The target is an amino acid-binding protein from Eubacteriales, or possibly one domain of it: MLQLSIFLENAQGRLADALNTLADLQVNIRALSLADTKDYGVLRIIVENPEEVAEKLRERNCVVKITQVWVLKVPDSPGGLAGQLNKLVAEGVNVEYMYGFVEKENEQAQVVLRVRDAEIMQAAMDKLALK

The starting design is a 92-residue minibinder: SDVREELKKLLKEGKHFSKKELEQLIKEAEKLAARAGKGKKKNYRKFINIVKLMLVESVDYDEDEVLENLTDEEMDYAIEAIERYLRRKRSQ

Co-folded model of the target and the binder:
């Protein structure tokens, strides 16, 4: 799955600009996370048609990266997320960050995962029969 | 030749840049921006912002992400920044 990573030169002032631009493009944001550093921010979003949206954002002078991520469906029960993450870690997956979807799908929570090694993650997904 | 092809060649040479090397590239580009006239500072800054974004999402090196975020005019500033970094690296 593809995530858009949007550079925010000054996170406090520029987040509103980025969100307004997305609203003007009528983009539906299915999941989002703000990564904040000392001097700048990165807005991470899951949207439909990510390549088309990235092009439109770049035309509006946004700096945008398309980043590979995975979506994991999680049992909506205590320990469901921890159990699935433990399985991935046992397969050698190193999760760099994660965040949730705004809405559930079929009463299941969904989480976005960024991982260090895409090949290890794909092998783990296949071995664990995850989609 | 084409400014895009020149930048593409430099990015291909830099595909093995470590996180530390990208941080040094940012520092060299920031020095160029600090000395530049007001209108030119923004062009160096755009290249700096692209490299910063790659650092945060650093598991994905992709030269196309650099090329897709820059206009032809802005590519000249990226070329200068990369060449300055490479010259300084050789002197160390």
């Amino acid at each position: 799955m593809l995530q858009l990573s949007i550079f925010l030169e000054n996170a406090q002032g520029r987040l509103a600009d980025a969100l307004n631009t997305l609203a003007d493009l009528q983009v539906n944001i299915r999941a989002l996370s703000l990564a904040d550093t000392k001097d700048y921010g990165v807005l991470r979003i899951i949207v439909e048609n990510p390549e088309e949206v990235a092009e439109k954002l770049r035309e509006r002078n946004c700096v945008v990266k398309i980043t590979q991520v995975w979506v994991l469906k999680v049992p909506d029960s205590p320990g469901g997320l921890a159990g699935q993450l433990n399985k991935l870690v046992a397969e050698g997956v190193n999760v760099e960050y994660m965040y949730g979807f705004v809405e559930k799908e079929n009463e299941q929570a969904q989480v976005v995962l960024r991982v260090r090694d895409a090949e290890i993650m794909q092998a783990a997904m296949d071995k664990l029969a995850l989609k | 030749s084409d400014v895009r092809e020149e930048l593409k060649k430099l990015l291909k040479e830099g595909k093995h840049f470590s996180k530390k090397e990208l941080e040094q590239l940012i520092k060299e580009a920031e020095k160029l921006a600090a000395r530049a006239g007001k209108g030119k500072k923004k062009n160096y800054r755009k290249f700096i912002n692209i490299v910063k974004l790659m650092l945060v999402e650093s598991v994905d090196y992709d030269e196309d992400e650099v090329l897709e975020n820059l206009t032809d005019e802005e590519m000249d500033y990226a070329i200068e920044a990369i060449e300055r970094y490479l010259r300084r690296k050789r002197s160390q």

The site lies mostly on the target's strands, where F7, V42 and V63 offer a nonpolar surface beside the loop residue Y40. The target also presents polar S5 and Y97 and positively charged R44, R58 and K65. The binder meets this site with helices 3 and 4. All structures and effects on binding here are computed by a predictive model, not measured.

Substitutions are always in the binder. Each candidate is built from the current lead, initially the starting design, and compared with it.

## Candidate 1

Binder E57 forms a salt bridge with target R44, hydrogen-bonds to target S5 and Y97, and rests against target K65. What does E57->M do?

The candidate is predicted to bind far more weakly. Methionine still touches target S5 and K65, but the salt bridge and hydrogen bonds are gone. Similar length is apparently no replacement for a carboxylate here.

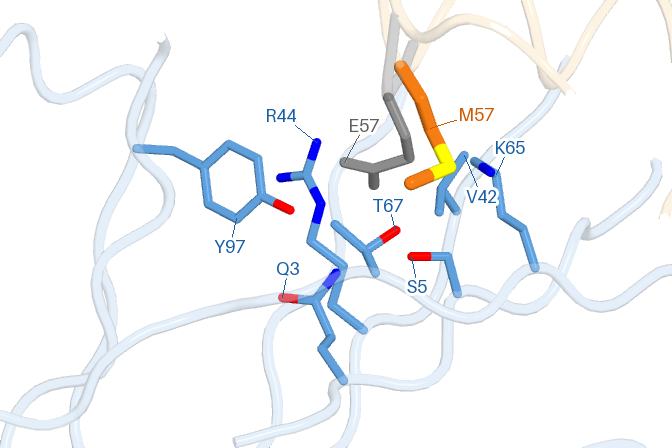
E57->M is shown with the old side chain in gray, the new one in orange, and target residues including S5, R44, K65 and Y97 in blue. Each close-up shows one of several predicted models, with close polar atoms joined by dashes; the text goes by what most predictions agree on, which may be fewer bonds.

## Candidate 2

Binder K46 hydrogen-bonds to target N61 and touches V63, while binder L53 nestles among target S5, F7, V42, V63, V64 and K65. How do K46->M and L53->N fare together?

Predicted binding is weaker. M46 keeps only the contact with target V63. N53 touches target F7 and hydrogen-bonds to the S5 backbone, but gives up the valines. Poorer nonpolar packing is a likely cause, though the lost bond to target N61 may contribute.

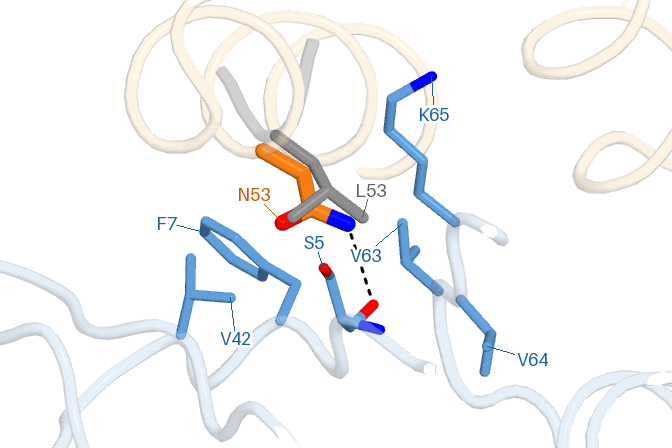
L53->N is shown among target S5, F7, V42, V63, V64 and K65.

## Candidate 3

What happens with R45->K, at a residue that only grazes target E9, and E57->W, at the partner of target S5, R44 and Y97?

The result is far inferior by the score. The model cannot place the binder with confidence, so new contacts cannot be read. A bulky, uncharged ring probably suits the glutamate's polar site poorly, but the two substitutions are not separated.

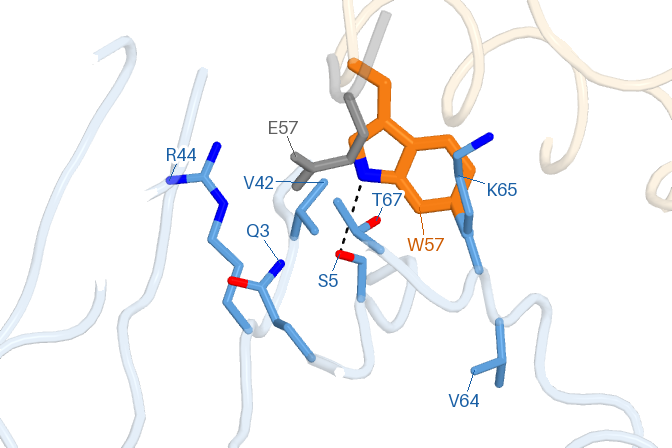
E57->W is shown with target residues including S5, V42, R44 and K65.

## Candidate 4

Binder L53 covers the nonpolar patch around target F7, and binder E57 pairs with target R44. What follows from L53->R with E57->K?

Predicted binding is much weaker, and no reliable pose emerges. Either change could be responsible: arginine would bring charge onto a nonpolar surface, and lysine would face the like charge of target R44.

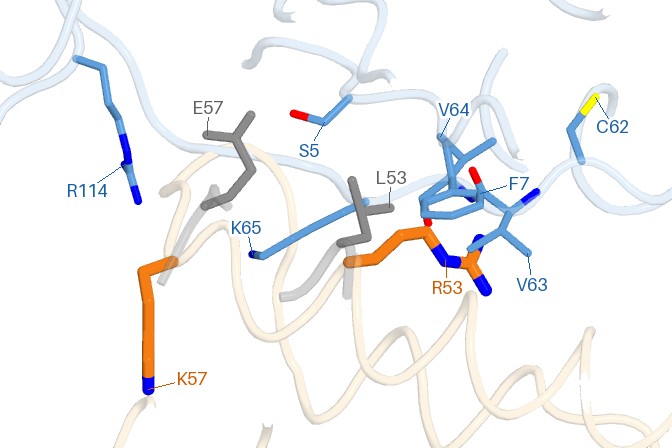
L53->R and E57->K are laid onto the earlier design's pose, with target residues including S5, F7, V63, K65 and R114.

## Candidate 5

Binder V59 sits in a loop with no lasting target contact, and E68 in helix 4 forms a salt bridge with target R58. What is the effect of V59->T with E68->D?

This candidate is predicted to bind more tightly and becomes the current lead, carrying both substitutions forward. The shorter D68 keeps the salt bridge, T59 finds no steady partner, and binder K46 loses its hydrogen bond to target N61. These contacts do not explain the gain.

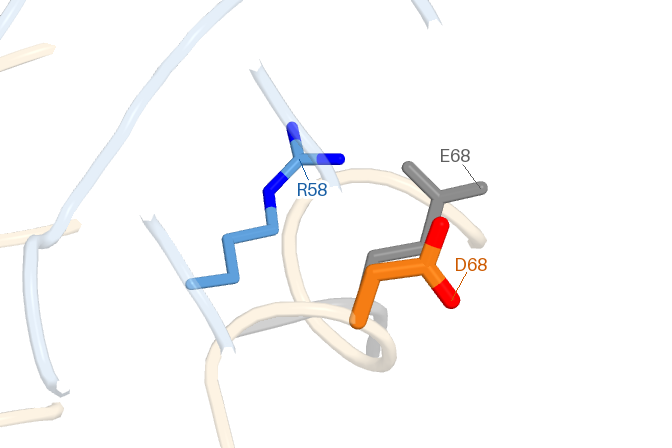
E68->D is shown beside target R58.

## Candidate 6

Binder R45 brushes target E9, while binder N69 touches target R58 and V63 and hydrogen-bonds to the V64 backbone. Where do R45->E and N69->Q leave the design?

Predicted binding is about the same, so the lead stays. E45 sits near the like charge of target E9. Q69 loses target V63 but keeps the R58 contact and the backbone bond, which suggests that a longer amide can do much of asparagine's job.

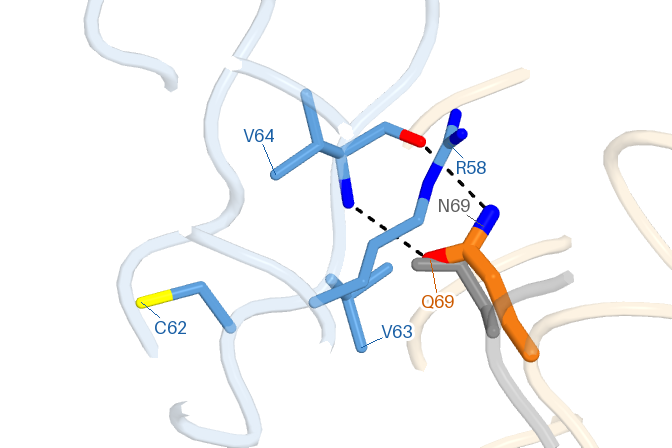
N69->Q is shown with target R58, C62, V63 and V64.

## Candidate 7

In the current lead, N49 lies against target F7 and hydrogen-bonds to target E9, and N69 bonds to the backbone of target V64. How does N49->L with N69->S compare?

It is inferior by the score. L49 touches target F7 and V63 but cannot bond to E9. S69 hydrogen-bonds to target R58 in place of the backbone, perhaps because serine is too short. Either lost bond may outweigh the new contacts.

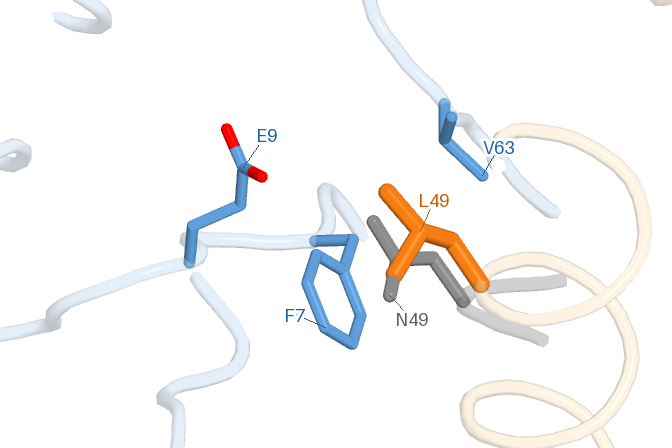
N49->L is shown with target F7, E9 and V63.

## Candidate 8

Suppose N49->I replaces the neighbor of target F7 and E9, while E57->S replaces the partner of target S5, R44 and Y97. What is the outcome?

The candidate is predicted to bind far more weakly, and its placement is uncertain. Serine lacks glutamate's reach and charge, an explanation consistent with the earlier changes at binder position 57, although isoleucine may share the blame.

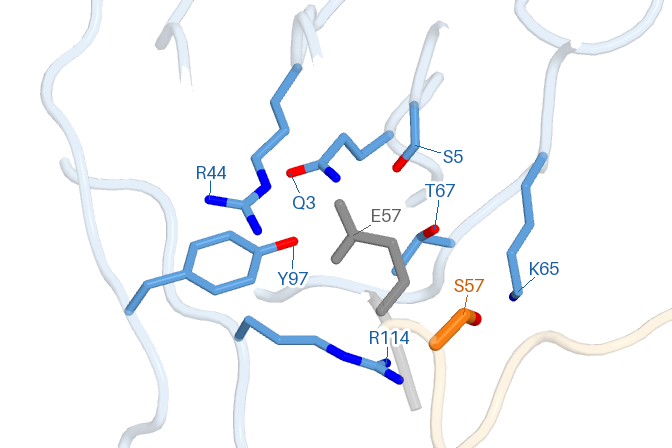
E57->S is laid onto the earlier design's pose, with target residues including S5, R44, Y97 and R114.

## Candidate 9

Binder E65, in helix 4, leans on target K65 and hydrogen-bonds to the backbone of target I66. What does E65->N do on its own?

Predicted binding is weaker. N65 makes no persistent contact, and binder D68 and N69 stop packing against target R58. Binder T59 gains contacts with target E96 and R116, evidently without compensating. The shorter, neutral side chain seems to loosen helix 4's hold.

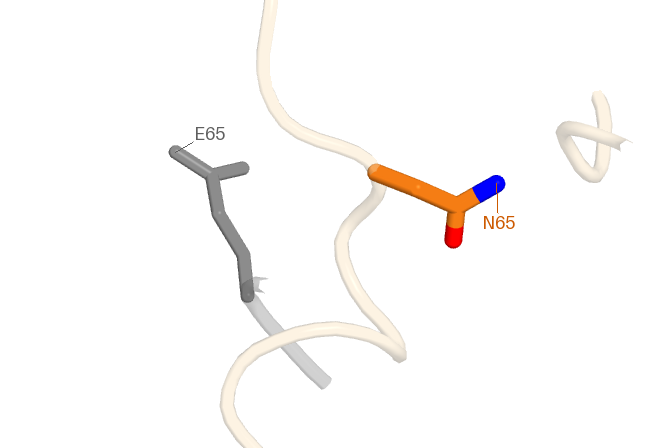
E65->N is shown with the old binder laid onto the new pose and no target residue close enough to draw.

## Candidate 10

Binder K46 rests on target V63, and binder D68 pairs with target R58. What if both become aromatic, through K46->F and D68->Y?

By the score, the candidate is far inferior. F46 only skims target N61 and V63, while Y68 touches target R58 without a salt bridge. The rings probably add too little packing to repay what is lost, though their separate costs are unknown.

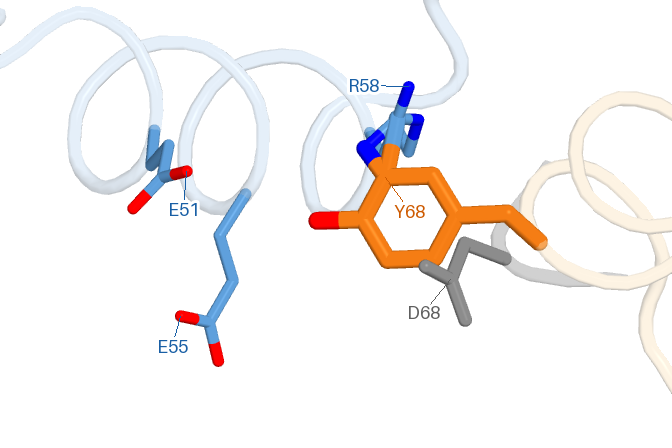
D68->Y is shown with target E51, E55 and R58.

## Candidate 11

Binder L53 spans the patch around target F7, V42 and V63, and binder N69 bonds to the backbone of target V64. How does the design respond to L53->I with N69->L?

It is predicted to bind much more weakly. I53 keeps target F7, V63 and K65 but loses S5, V42 and V64, and L69 touches only target R58. Isoleucine branches closer to the backbone and may fit the patch less well, while leucine at 69 has no side-chain group for hydrogen bonding. Both could matter.

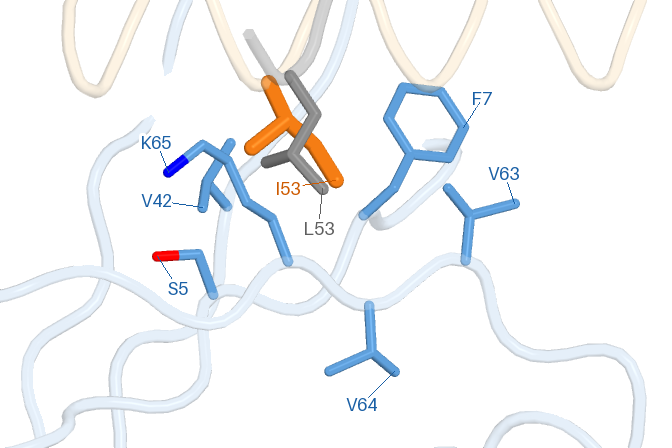
L53->I is shown among target S5, F7, V42, V63, V64 and K65.

## Candidate 12

Next to binder L53 on its nonpolar patch, binder M54 touches target K65. What comes of L53->R with M54->E?

Predicted binding is far weaker, with no trustworthy pose. Glutamate might in principle pair with target K65, but nothing here shows that it does. As in candidate 4, arginine on the nonpolar patch is a plausible culprit, again in company with another change.

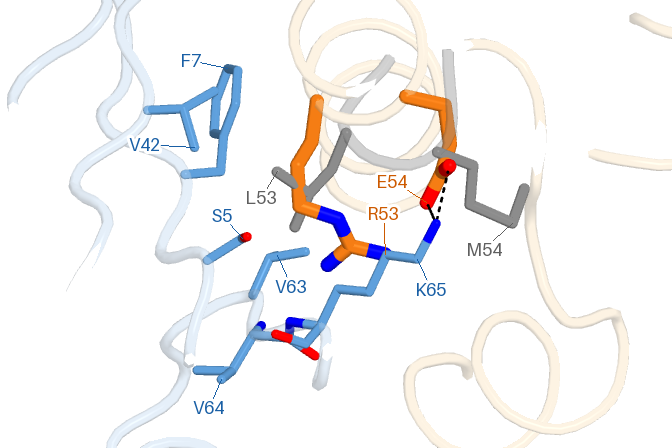
L53->R and M54->E are shown with target residues including F7, V42, V63 and K65.

## Candidate 13

Binder R35 lies in helix 2 and has no regular contact with the target. What does R35->K do?

The candidate is superior by the score, and K35 joins the current lead. Lysine also stays clear of the target. Elsewhere, binder K46 regains its bond to target N61, binder N49 reaches target V63, and binder V56 loses target V42. Any effect appears indirect, and the contacts do not reveal its cause.

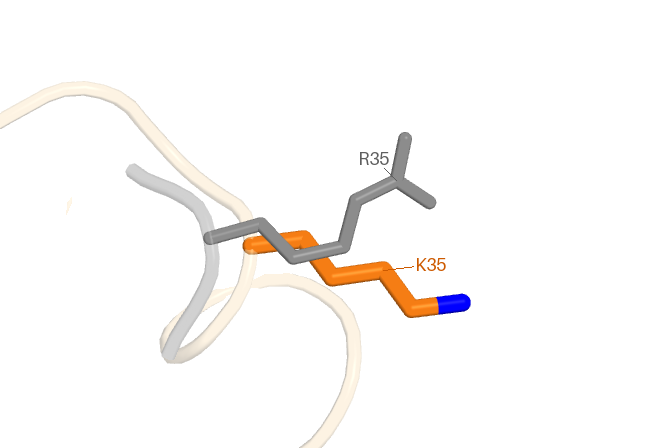
R35->K is shown with no target residue near enough to draw.

## Candidate 14

Binder E30 in helix 2 has no steady target partner, and loop residue S58 only grazes target E96 and R114. What is the result of E30->Q with S58->G?

Predicted binding is stronger, and both substitutions pass into the current lead. Q30 remains off the interface, and G58 brushes target K65. Binder D60 gains a salt bridge with target R114 and binder V56 recovers target V42, although some packing on target V63 and K65 is lost and binder E65 nears the like charge of target E51. Glycine's flexibility may help the loop position D60, but neither substitution is tested alone.

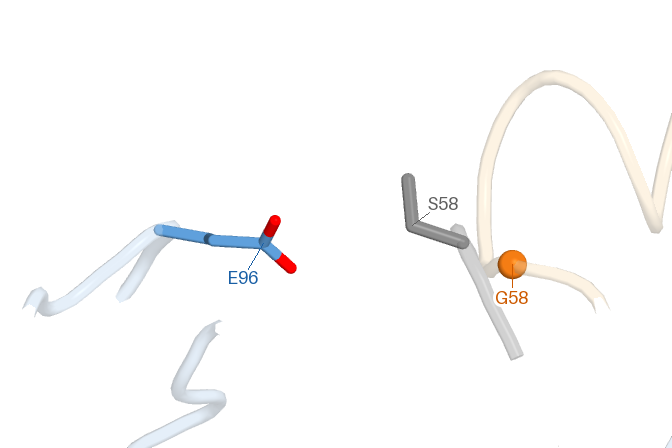
S58->G is shown beside target E96.

## Candidate 15

Binder E65 now sits near target E51, touches target I66 and bonds through its own backbone to target R58. How does E65->L fare?

The candidate is predicted to bind more weakly. L65 touches only target K65, which trades its salt bridge with binder D60 for one with binder D62. Removing the like-charge pairing brings no net benefit. Taken with candidate 9, this suggests that glutamate suits a position near positive target R58 and K65.

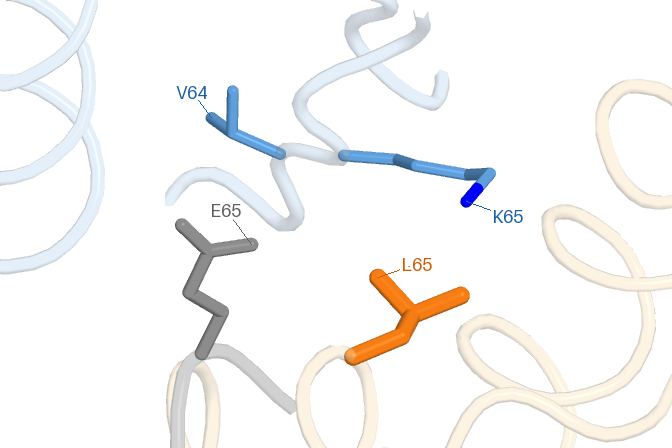
E65->L is shown with target V64 and K65, with the old binder laid onto the new pose.

## Candidate 16

Binder K52 lies against target F7 and Y40, and binder G58 has only a glancing contact with target K65. What do K52->R and G58->N do together?

The pair is inferior by the score. R52 keeps both aromatic neighbors and N58 hydrogen-bonds to target E96, but binder D60 loses its salt bridges with target K65 and R114. This fits the idea that glycine helps arrange the loop, without ruling out a cost from arginine.

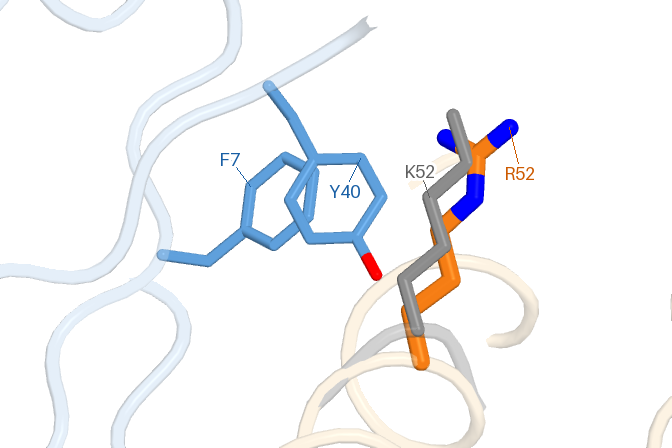
K52->R is shown with target F7 and Y40.

## Candidate 17

In the current lead, L53 contacts target S5, F7, V42, V63 and V64. What happens with L53->E alone?

Predicted binding is far weaker. E53 still touches target S5, F7 and V42 but loses V63 and V64. Here the effect can be assigned to binder position 53. The likely reason is that a carboxylate pays to shed water against a nonpolar surface and covers it less well than leucine.

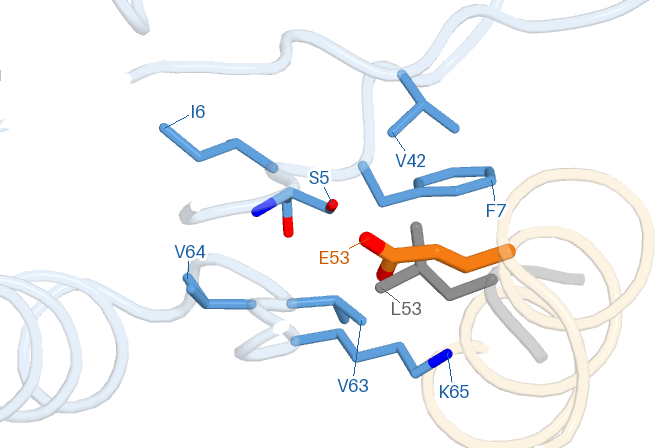
L53->E is shown with target residues including S5, F7, V42, V63 and V64.

## Candidate 18

Binder R45 makes only marginal contact with target E9. What is the effect of trimming it with R45->A?

Predicted binding is essentially unchanged, and the lead keeps R45. Alanine has no lasting contact, and binder N49 loses its hydrogen bond to target E9. Neither the arginine nor that bond seems to contribute much, in agreement with candidate 6, where both also disappear.

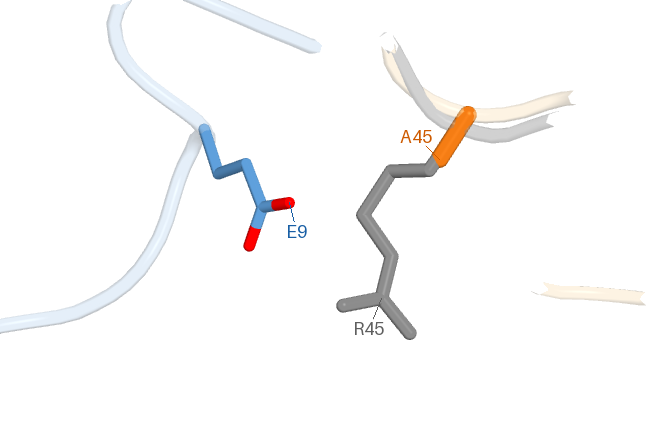
R45->A is shown beside target E9.

## Candidate 19

Binder V56 sits against target Y40 and V42, while binder N69 touches target V63 and hydrogen-bonds to target R58 and the V64 backbone. What follows from V56->G with N69->V?

The candidate is predicted to bind much more weakly. G56 makes no steady contact, and V69 merely skims target V63. Lost nonpolar packing and lost hydrogen bonds are both plausible causes, and glycine may also destabilize helix 3.

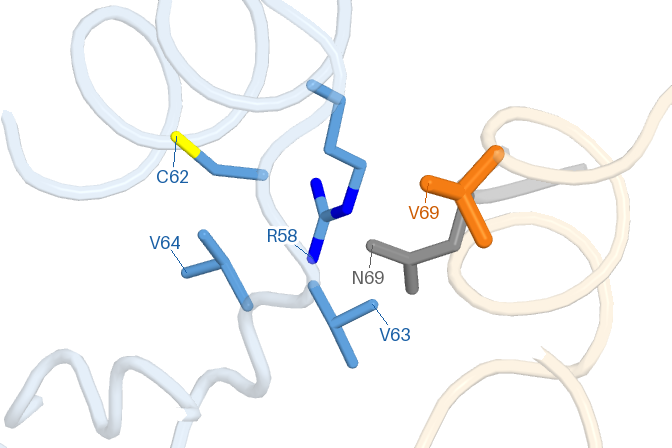
N69->V is shown with target R58, C62, V63 and V64.

## What the predictions favor

The best design overall is candidate 14: SDVREELKKLLKEGKHFSKKELEQLIKEAQKLAAKAGKGKKKNYRKFINIVKLMLVEGTDYDEDEVLDNLTDEEMDYAIEAIERYLRRKRSQ

It carries E30->Q, R35->K, S58->G, V59->T and E68->D. It is predicted to bind far more tightly than the starting design, and its interface is modelled with confidence.

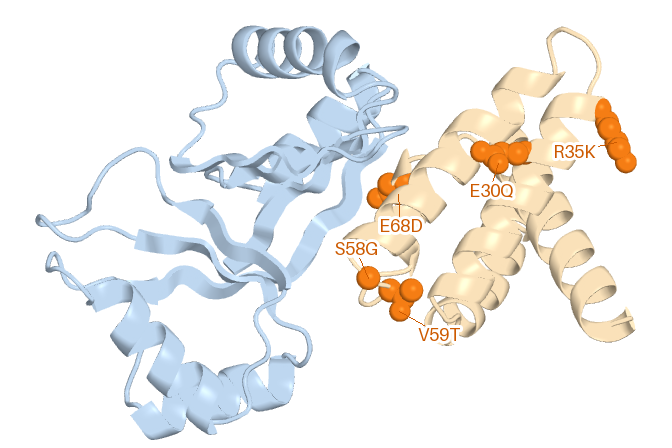
The final complex is shown with the target in pale blue, the binder in pale orange, and side chains that differ from the start as orange spheres.

The predictions favor a helix 3 with leucine at 53, covering target F7, V42 and V63, and glutamate at 57, meeting target R44, S5 and Y97. Single substitutions support both choices, as they do glutamate at 65 in helix 4. Binder K46, N49, K52 and V56 supply the surrounding packing, though they are tested only in paired substitutions. With the same caution, the predictions favor an amide at binder position 69 that reaches the backbone of target V64, an acidic residue at 68, and glycine at 58 in a loop that lets binder D60 pair with target K65 and R114.

The predicted gains come from modest changes outside the central contacts, and binder position 45 appears tolerant. The changes to avoid, by these predictions, are charged or polar side chains at binder position 53, loss of the glutamate at 57 or 65 and, less certainly, nonpolar side chains at 69, glycine at 56, or aromatic rings at 46 and 68.